The surface this nanobody covers on arsenate reductase from Loigolactobacillus consists mainly of two helical stretches and the loop between them. It offers leucine and alanine side chains for packing, exposed backbone for hydrogen bonding, and a scattering of polar and charged groups.

Target sequence: MMIQMYFHTSDPAKNKMARWFQQHQISLQSRNILRQPLTRPEIKHLFLMTANGSDDLLAKRSKATQALALDLEKLSFNQLVALIQKHPQILKNPIVFDDRSLLTGFNLEKVGVFIPQKQRKKERRSLFDQLYSAELI

Starting nanobody: QVQLQESGGGLVQAGGSLRLSCAASGTVSNIASSGWYRQAPGKEREFVATISRSGRTNYADSVKGRFTISRDNAKNTVYLQMNSLKPEDTAVYYCAVIIISDTFYQYWGQGTQVTVSS

Backbone model:
């Protein structure tokens, strides 16, 4: 599956995320969700991929979120999805996901889950070969 | 449908006070938040103050301590008390509300001019 990145702001976290994928030569399909808005099914899919729902996806303390002055805890799920579609700036930034994993914001300890399994095995084998070569010398 | 009517703008000297009012009519039972925004000439519209249905308020940094948002639910009216006014506060002030139904709607008033002379 192609790895997707949704973003609404070109902030340091988004830039670090894009750089990390480029440096690892991992293809990343980026989408500015202010210019190409999310559909409600796409938003519902993000929720299906989270363990903690809105706590994982929403930037509850951001200026954009606080300026709306909405009691987010009182919204139904469909109302929350509609709110995100209308005001995507209340989401954490960026959001990166594939069919197995979702990460919000740049986190060096967690982003490695997106390295393809073949690439991780190849990197481990290469390190092993380097260690054995040094020992033989 | 919601209609919003702002009032209370005008000309005031620096250091003075004004109280803006925003009366809401129509299907007002679904108002989830209310707020004030402003737009100075040549600038983008900016958030000033908001109040949630539960009464939680938020203010722009530039107005904290000087402006107070409040609401009278019986009259469906939101107020902005503006104290210690500065020439930089000169702008058209807009009332806005967010309505919750099957989706979210934002409605705007037509604006009221506030001019602060030095």
């Amino acid at each position: 599956m192609m790895i997707q990145m949704y973003f609404h702001t070109s902030d340091p976290a988004k830039n670090k995320m894009a750089r990390w994928f480029q440096q690892h030569q991992i293809s990343l399909q980026s989408r500015n969700i202010l210019r190409q808005p999310l559909t409600r099914p796409e938003i519902k899919h993000l929720f299906l991929m989270t363990a903690n729902g809105s706590d994982d996806l929403l930037a509850k303390r951001s200026k954009a979120t606080q300026a709306l002055a909405l009691d987010l805890e009182k919204l139904s799920f469909n109302q929350l999805v509609a709110l995100i579609q209308k005001h995507p700036q209340i989401l954490k930034n960026p959001i990166v996901f594939d069919d197995r994993s979702l990460l919000t914001g740049f986190n060096l300890e967690k982003v490695g889950v997106f390295i393809p399994q073949k690439q991780r095995k190849k990197e481990r084998r290469s390190l092993f070969d380097q260690l054995y070569s040094a020992e033989l010398i | 449908q919601v209609q919003l009517q702002e009032s209370g703008g005008g000309l005031v000297q620096a250091g003075g006070s004004l109280r803006l009012s925003c009366a809401a009519s129509g299907t007002v039972s679904n108002i989830a938040s209310s707020g004030w925004y402003r737009q100075a000439p040549g600038k983008e519209r900016e958030f000033v103050a908001t109040i949630s249905r539960s009464g939680r308020t938020n203010y722009a940094d530039s107005v904290k301590g000087r402006f107070t948002i409040s609401r009278d639910n019986a009259k469906n009216t939101v107020y902005l008390q503006m104290n210690s006014l500065k020439p930089e506060d000169t702008a058209v002030y807009y009332c806005a509300v967010i309505i919750i139904s099957d989706t979210f709607y934002q409605y705007w008033g037509q604006g009221t001019q506030v001019t602060v002379s030095s």

All structures and effects on binding described here are computed predictions, not measurements. Residues are numbered sequentially along each chain, without an antibody numbering scheme.

In the starting model, the binder's CDR2 lies along target residues Gln66 to Asp71, while its CDR3 covers a largely nonpolar patch that includes the target's Leu70, Leu75 and Leu83. Each mutant is made from, and compared with, the best design so far, called the incumbent.

The mutation S101T, in CDR3, leaves computed binding about where it was. Serine only brushes the target's Gln79, and threonine does the same, so the added methyl group seems to find nothing to pack against. The starting design remains the incumbent.

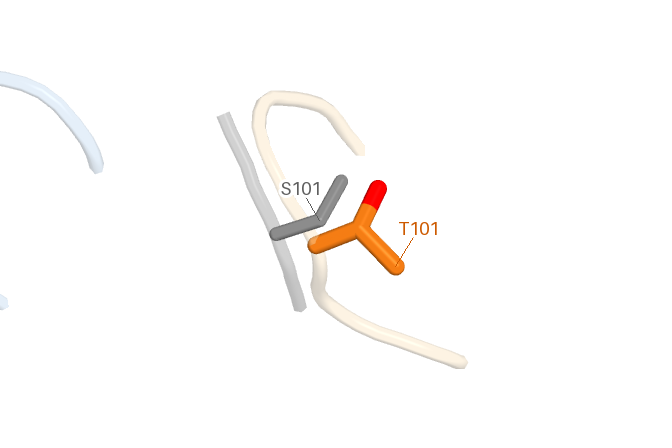
S101T is shown with no target residue near enough to draw; close-ups have the old side chain in gray, the new one in orange and target residues in blue. Each close-up shows one of several predicted models, with close polar atoms joined by dashes; some don't hold up in repeat predictions, and the text doesn't count them.

I98V, also in CDR3, is predicted to bind much more weakly and is discarded. The binder's Ile98 rests against the target's Leu68 and Leu70, and valine is one carbon shorter. The mutant cannot be placed reliably on the target, but a plausible inference is that the shorter side chain leaves a gap in this hydrophobic contact.

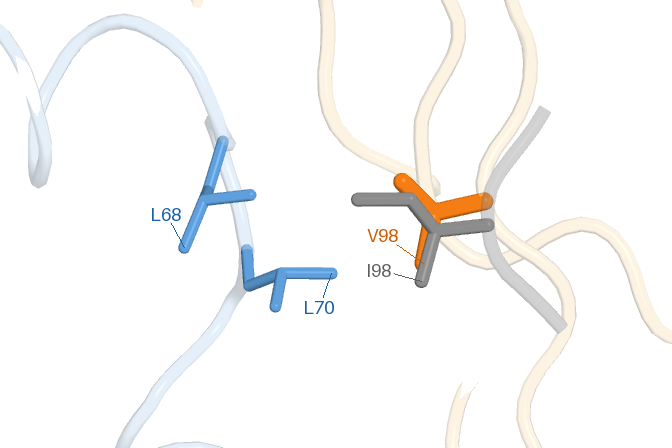
I98V is shown with the target's Leu68 and Leu70.

Combining S52F and N58L in CDR2 with D102F and F104T in CDR3 sends computed binding far down. In the incumbent, Ser52 hydrogen-bonds to target Asp71, Asn58 bonds to the backbone of target Gln66, and Phe104 lies against target Leu75, Gln79, Ala82 and Leu83; Asp102 makes little contact. The mutations remove those CDR2 hydrogen-bonding groups and the ring at position 104. With no dependable model of the complex, the blame cannot be divided, and none is kept.

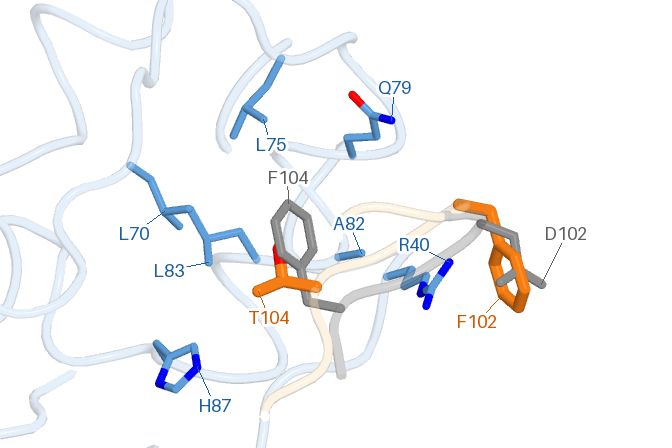
F104T and D102F are laid onto the earlier design's pose, near target residues including Arg40, Leu75, Gln79 and Leu83.

The CDR3 mutation Q106Y is predicted to destabilize the complex and is dropped. The binder's Gln106 has no lasting contact with the target, and the tyrosine mutant has no well-defined binding geometry, so the contacts do not explain the loss.

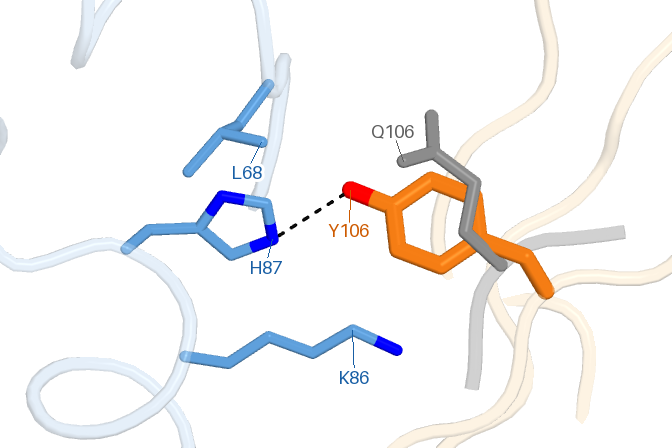
Q106Y appears with the target's Leu68, Lys86 and His87.

With N58Q in CDR2, computed binding goes down, and the incumbent stands. The binder's Asn58 packs against target Gln66 and hydrogen-bonds to its backbone. Glutamine carries the same amide one methylene farther out, which may spoil that fit, although the mutant's placement is too uncertain to confirm it.

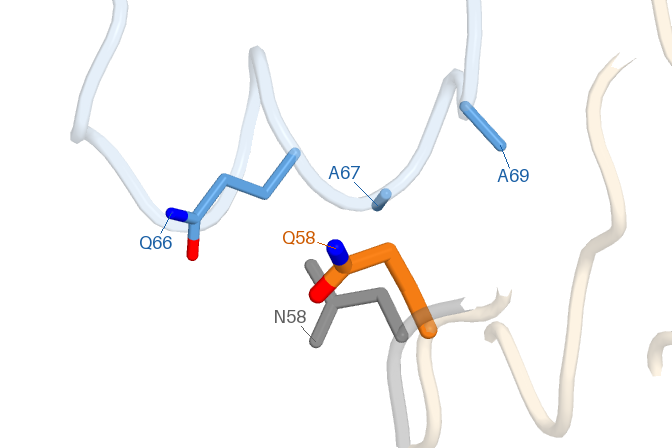
N58Q is drawn beside the target's Gln66, Ala67 and Ala69.

The CDR3 double mutant T103I and F104Y is predicted to bind more weakly and is set aside. The binder's Thr103 only grazes target Arg40 and Ala82, whereas Phe104 sits on the nonpolar patch. Either a bulkier residue at 103 or a hydroxyl on the ring could disturb the loop, but no trustworthy structure emerges, and the two effects cannot be separated.

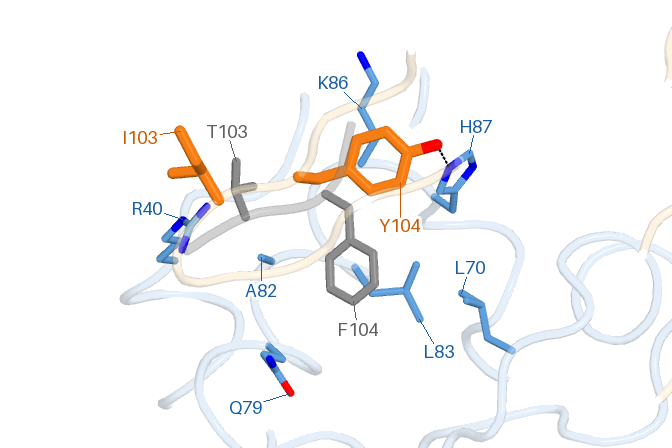
F104Y and T103I are shown with target residues including Arg40, Ala82, Leu83 and His87.

N58F is predicted to bind more tightly, and this mutant becomes the incumbent. The hydrogen bond from Asn58 to the backbone of target Gln66 is lost, but the phenyl ring packs across the target's Lys63, Gln66 and Ala67. Even lysine and glutamine have nonpolar stems on which a ring can lie. Since glutamine at binder position 58 lowers computed binding, the gain probably comes from a broad nonpolar face and not simply from longer reach.

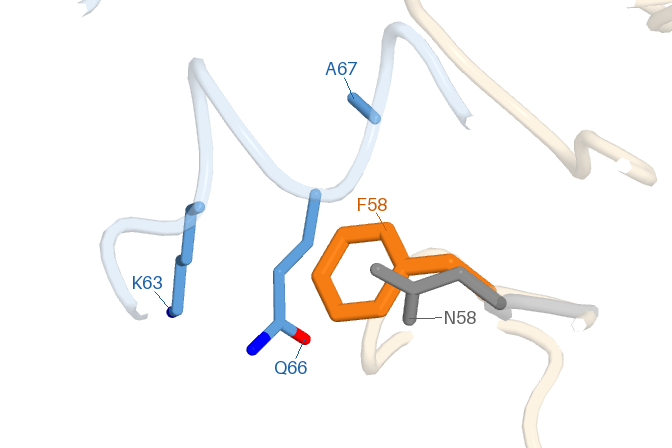
N58F is shown with the target's Lys63, Gln66 and Ala67.

T103S makes no appreciable difference to computed binding and is not adopted. In the new incumbent, Thr103 hydrogen-bonds to target Arg40. Serine holds no steady contact, and the binder's Arg56 also loses its bond to the backbone of target Leu70. These bonds seem to contribute little, as is common when water can replace a partner.

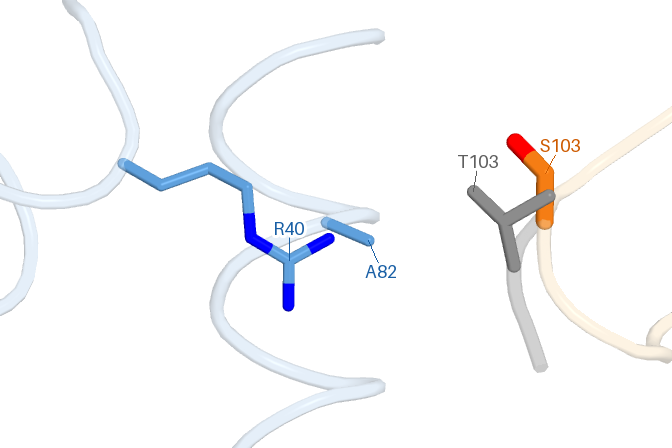
T103S appears with the target's Arg40 and Ala82.

Computed binding goes up with T50A in CDR2, which is carried forward alongside N58F. The binder's Thr50 packs against target Ala67 and hydrogen-bonds to its backbone, while alanine scarcely reaches the target. Other contacts shift: the binder's Phe58 leaves target Lys63 and Ala67 for Ala69, and its Phe104 picks up target Leu75 and Gln79. The smaller residue may let the surfaces settle together in a way that outweighs the lost contacts.

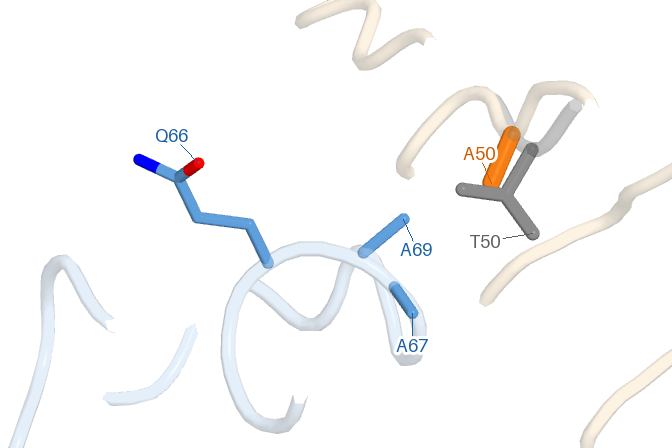
T50A is drawn with the target's Gln66, Ala67 and Ala69.

Pairing A32E in CDR1 with F104Y leaves predicted binding essentially unchanged, so the incumbent stays. Glu32, like alanine, touches the target only lightly. Tyr104 keeps contact with target Leu83 but trades Leu70, Leu75, Gln79 and Ala82 for Lys86 and His87, hydrogen-bonding to the histidine. The binder's Ile100 takes over target Leu70 and Leu75, and the exchange appears to be roughly even.

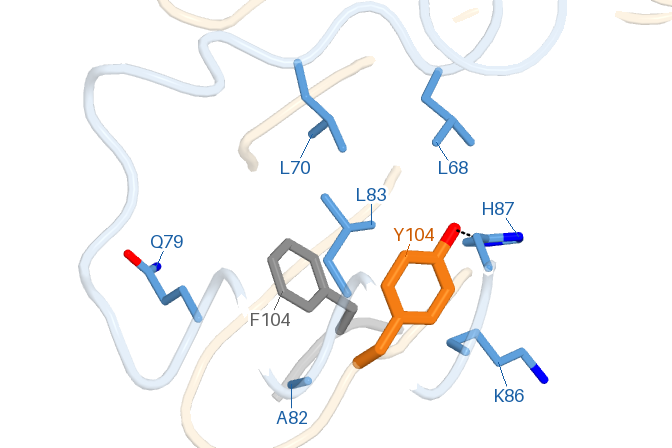
F104Y is shown among target residues including Leu70, Leu83, Lys86 and His87.

A mutant carrying A32V, A50T, S101T and Q106E is predicted to destabilize the complex greatly and is rejected. Val32 gains packing against target Leu70, Glu106 hydrogen-bonds to target His87, and Thr101 preserves a backbone bond to target Gln79. Thr50 and Phe58 return to their earlier contacts, while the binder's Arg56 loses a salt bridge to target Glu73 and its Ile98 comes off target Leu68. Undoing T50A is a reasonable suspect, but this mutant does not isolate it.

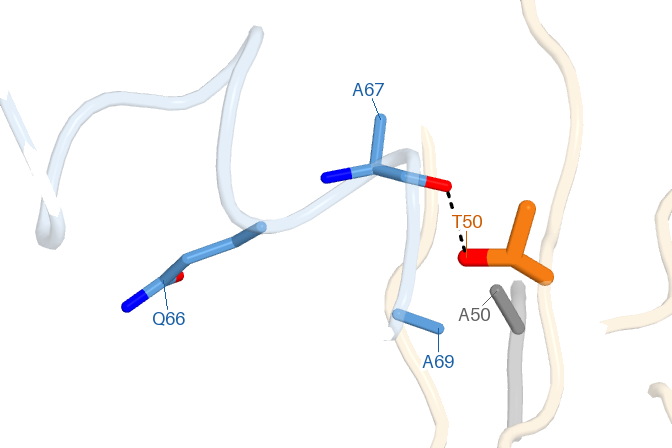
A50T appears beside the target's Gln66, Ala67 and Ala69.

S54E, in CDR2, lowers computed binding, and serine is retained. The binder's Ser54 hydrogen-bonds to target Asp71 through both backbone and side chain. Glutamate forms a salt bridge with target Lys74, but it also puts a negative charge beside Asp71, whose salt bridge with the binder's Arg56 disappears. The new ion pair apparently cannot repay the disruption around the aspartate.

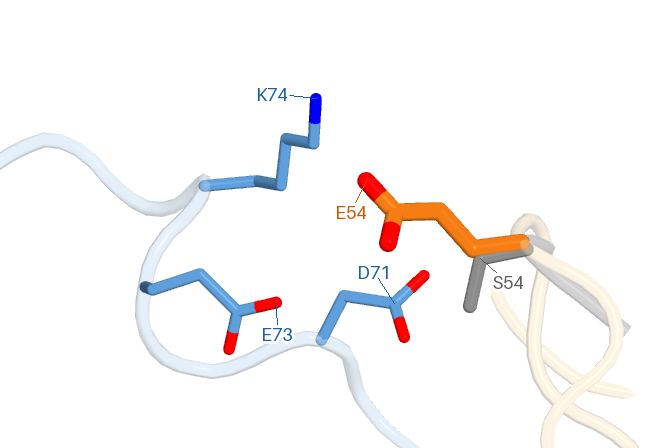
S54E is shown with the target's Asp71, Glu73 and Lys74.

Together, A32E and S101T are predicted to stabilize the complex, and both enter the incumbent. Glu32 hydrogen-bonds to target Gln79, and the backbone bond to that glutamine passes from binder residue 101 to Ile100, which also gains packing against target Leu70. The binder's Ser33 exchanges packing against target Ala69 for a bond to its backbone. Each mutation has appeared before without a predicted gain, so the benefit may depend on the pairing or on the surrounding sequence.

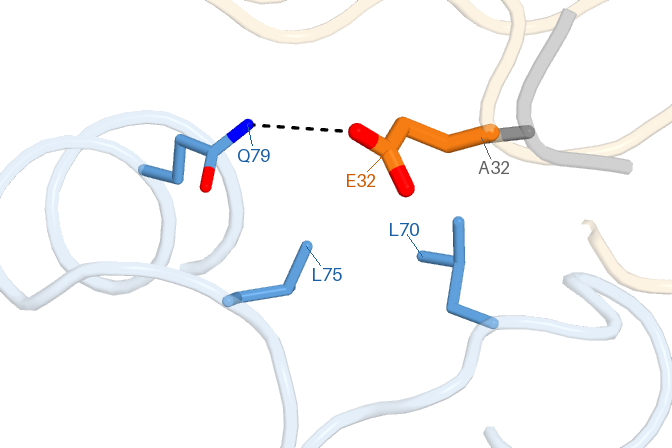
A32E is drawn with the target's Leu70, Leu75 and Gln79.

Computed binding falls sharply with S52G, which is not kept. Glycine lacks the hydroxyl through which Ser52 bonds to target Asp71. The losses also spread: the backbone of the binder's Ser54 releases Asp71, and its Glu32 and Ser33 lose their bonds to target Gln79 and Ala69. Ser52 thus seems to hold a wider polar network in register, and the flexibility of glycine may add to the cost.

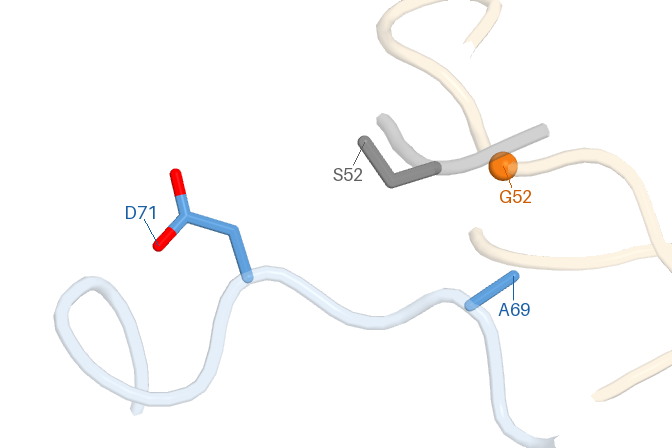
S52G appears with the target's Ala69 and Asp71.

The mutant with A50I and D102K is predicted to bind far more weakly and is discarded. In the incumbent, Ala50 lightly touches target Ala67 and Ala69, and the backbone of Asp102 hydrogen-bonds to target Arg40. Isoleucine may crowd a site where alanine does better than threonine, and lysine may repel the arginine. Both ideas remain conjecture, because the mutations come together and yield no reliable structure.

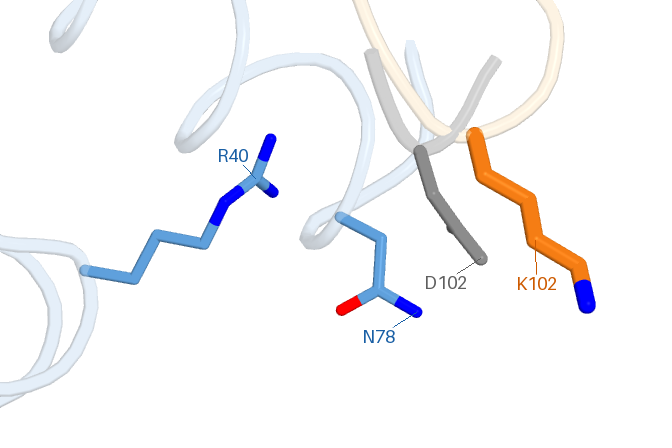
D102K is laid onto the earlier design's pose, with the target's Arg40 and Asn78.

S52Y is predicted to destabilize the complex severely, so Ser52 stays. The mutant cannot be positioned with confidence, but tyrosine's hydroxyl lies much too far from the backbone to be a likely substitute in the bond to target Asp71. Taken with the glycine result, this suggests that the position needs both small size and a hydrogen-bonding group.

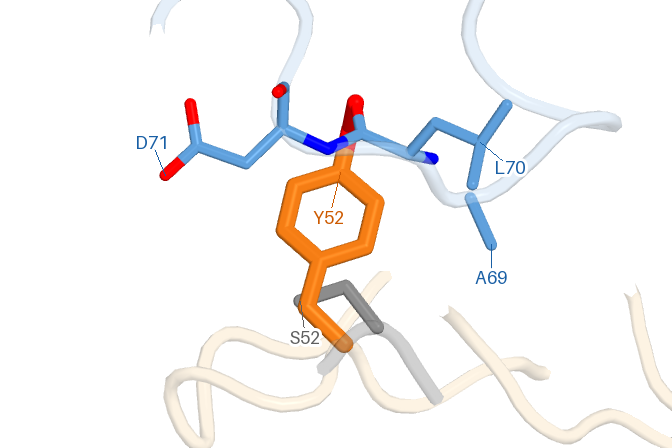
S52Y is shown with the target's Ala69, Leu70 and Asp71.

With F104V, computed binding holds about level, and the incumbent is unchanged. Phe104 at this stage lies against target Leu83, Lys86 and His87, while valine lies against Ala82, Leu83 and Lys86. The binder's Glu32 and Ile100 lose their bonds to target Gln79, but its Arg56, Thr101 and Thr103 gain bonds to the target. An aromatic ring therefore seems dispensable in this background.

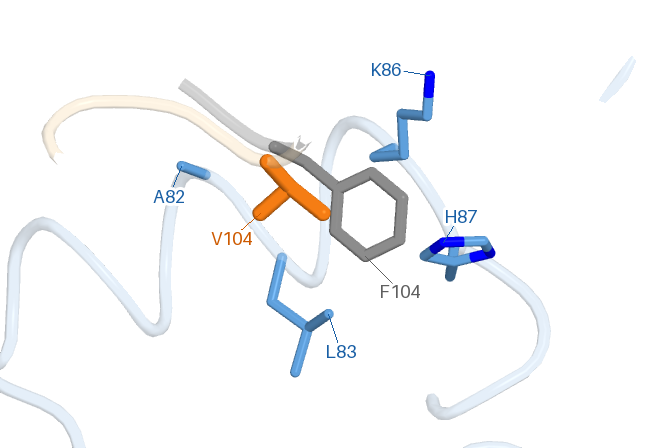
F104V is drawn with the target's Ala82, Leu83, Lys86 and His87.

The combination of N30L in CDR1 with T103S, F104Y and Q106E in CDR3 is predicted to bind more tightly and becomes the incumbent. Tyr104 keeps the ring's packing against target Leu83, Lys86 and His87 and adds a hydrogen bond to His87, which Glu106 now just reaches. Binder residue 30 has no steady contact before or after, and Ser103, like threonine, only skims target Arg40 and Ala82. The tyrosine bond is the most visible change, but F104Y is never tested alone and brings no predicted gain in its earlier pairings, so the credit belongs to the set.

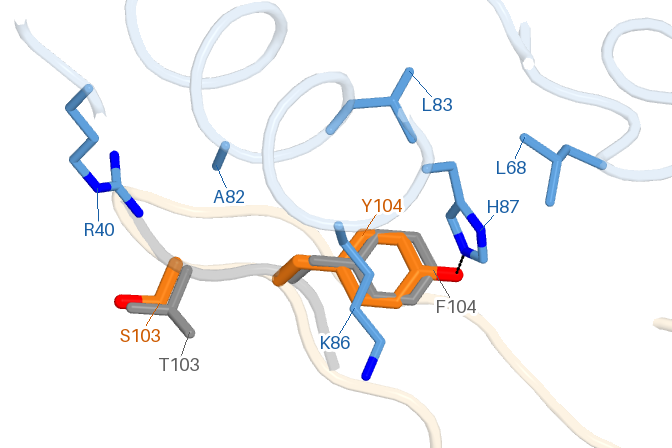
F104Y and T103S appear with target residues including Arg40, Leu83, Lys86 and His87.

This mutant is the best design overall. It carries N30L, A32E, T50A, N58F, S101T, T103S, F104Y and Q106E, its interface is modelled with confidence, and it is predicted to bind far more tightly than the starting nanobody.

Final sequence: QVQLQESGGGLVQAGGSLRLSCAASGTVSLIESSGWYRQAPGKEREFVAAISRSGRTFYADSVKGRFTISRDNAKNTVYLQMNSLKPEDTAVYYCAVIIITDSYYEYWGQGTQVTVSS

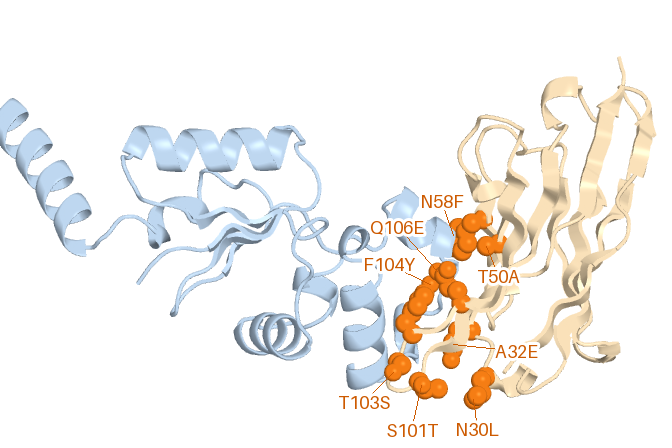
The whole final complex is shown with the target in pale blue, the binder in pale orange and the side chains that differ from the start as orange spheres.

Against this target, the predictions favor a binder that surrounds the target's Asp71 with small hydrogen-bond donors and a positive charge, supplied here by Ser52, Ser54 and Arg56. Nearby, they favor a small residue at binder position 50 and an aromatic ring at 58, lying over target Gln66 and Ala69. In the final model, the binder's Ser33 also bonds to the target backbone, its Phe47 covers target Ala67 and its Asp61 pairs with target Lys63, although no mutant tests these positions.

In CDR3, the favored design places Ile100 on the target's Leu70, Leu75 and Leu83, and it retains Ile98, whose shortening is costly in the starting design. Binder position 104 suits a side chain that can pack against target Leu83 and Lys86: phenylalanine and valine both serve, and tyrosine can also bond to His87. The predictions argue against removing or greatly enlarging the side chain at binder position 52, placing an acid at 54, lengthening the amide at 58, putting tyrosine at 106 and, less certainly, adding bulk at 50.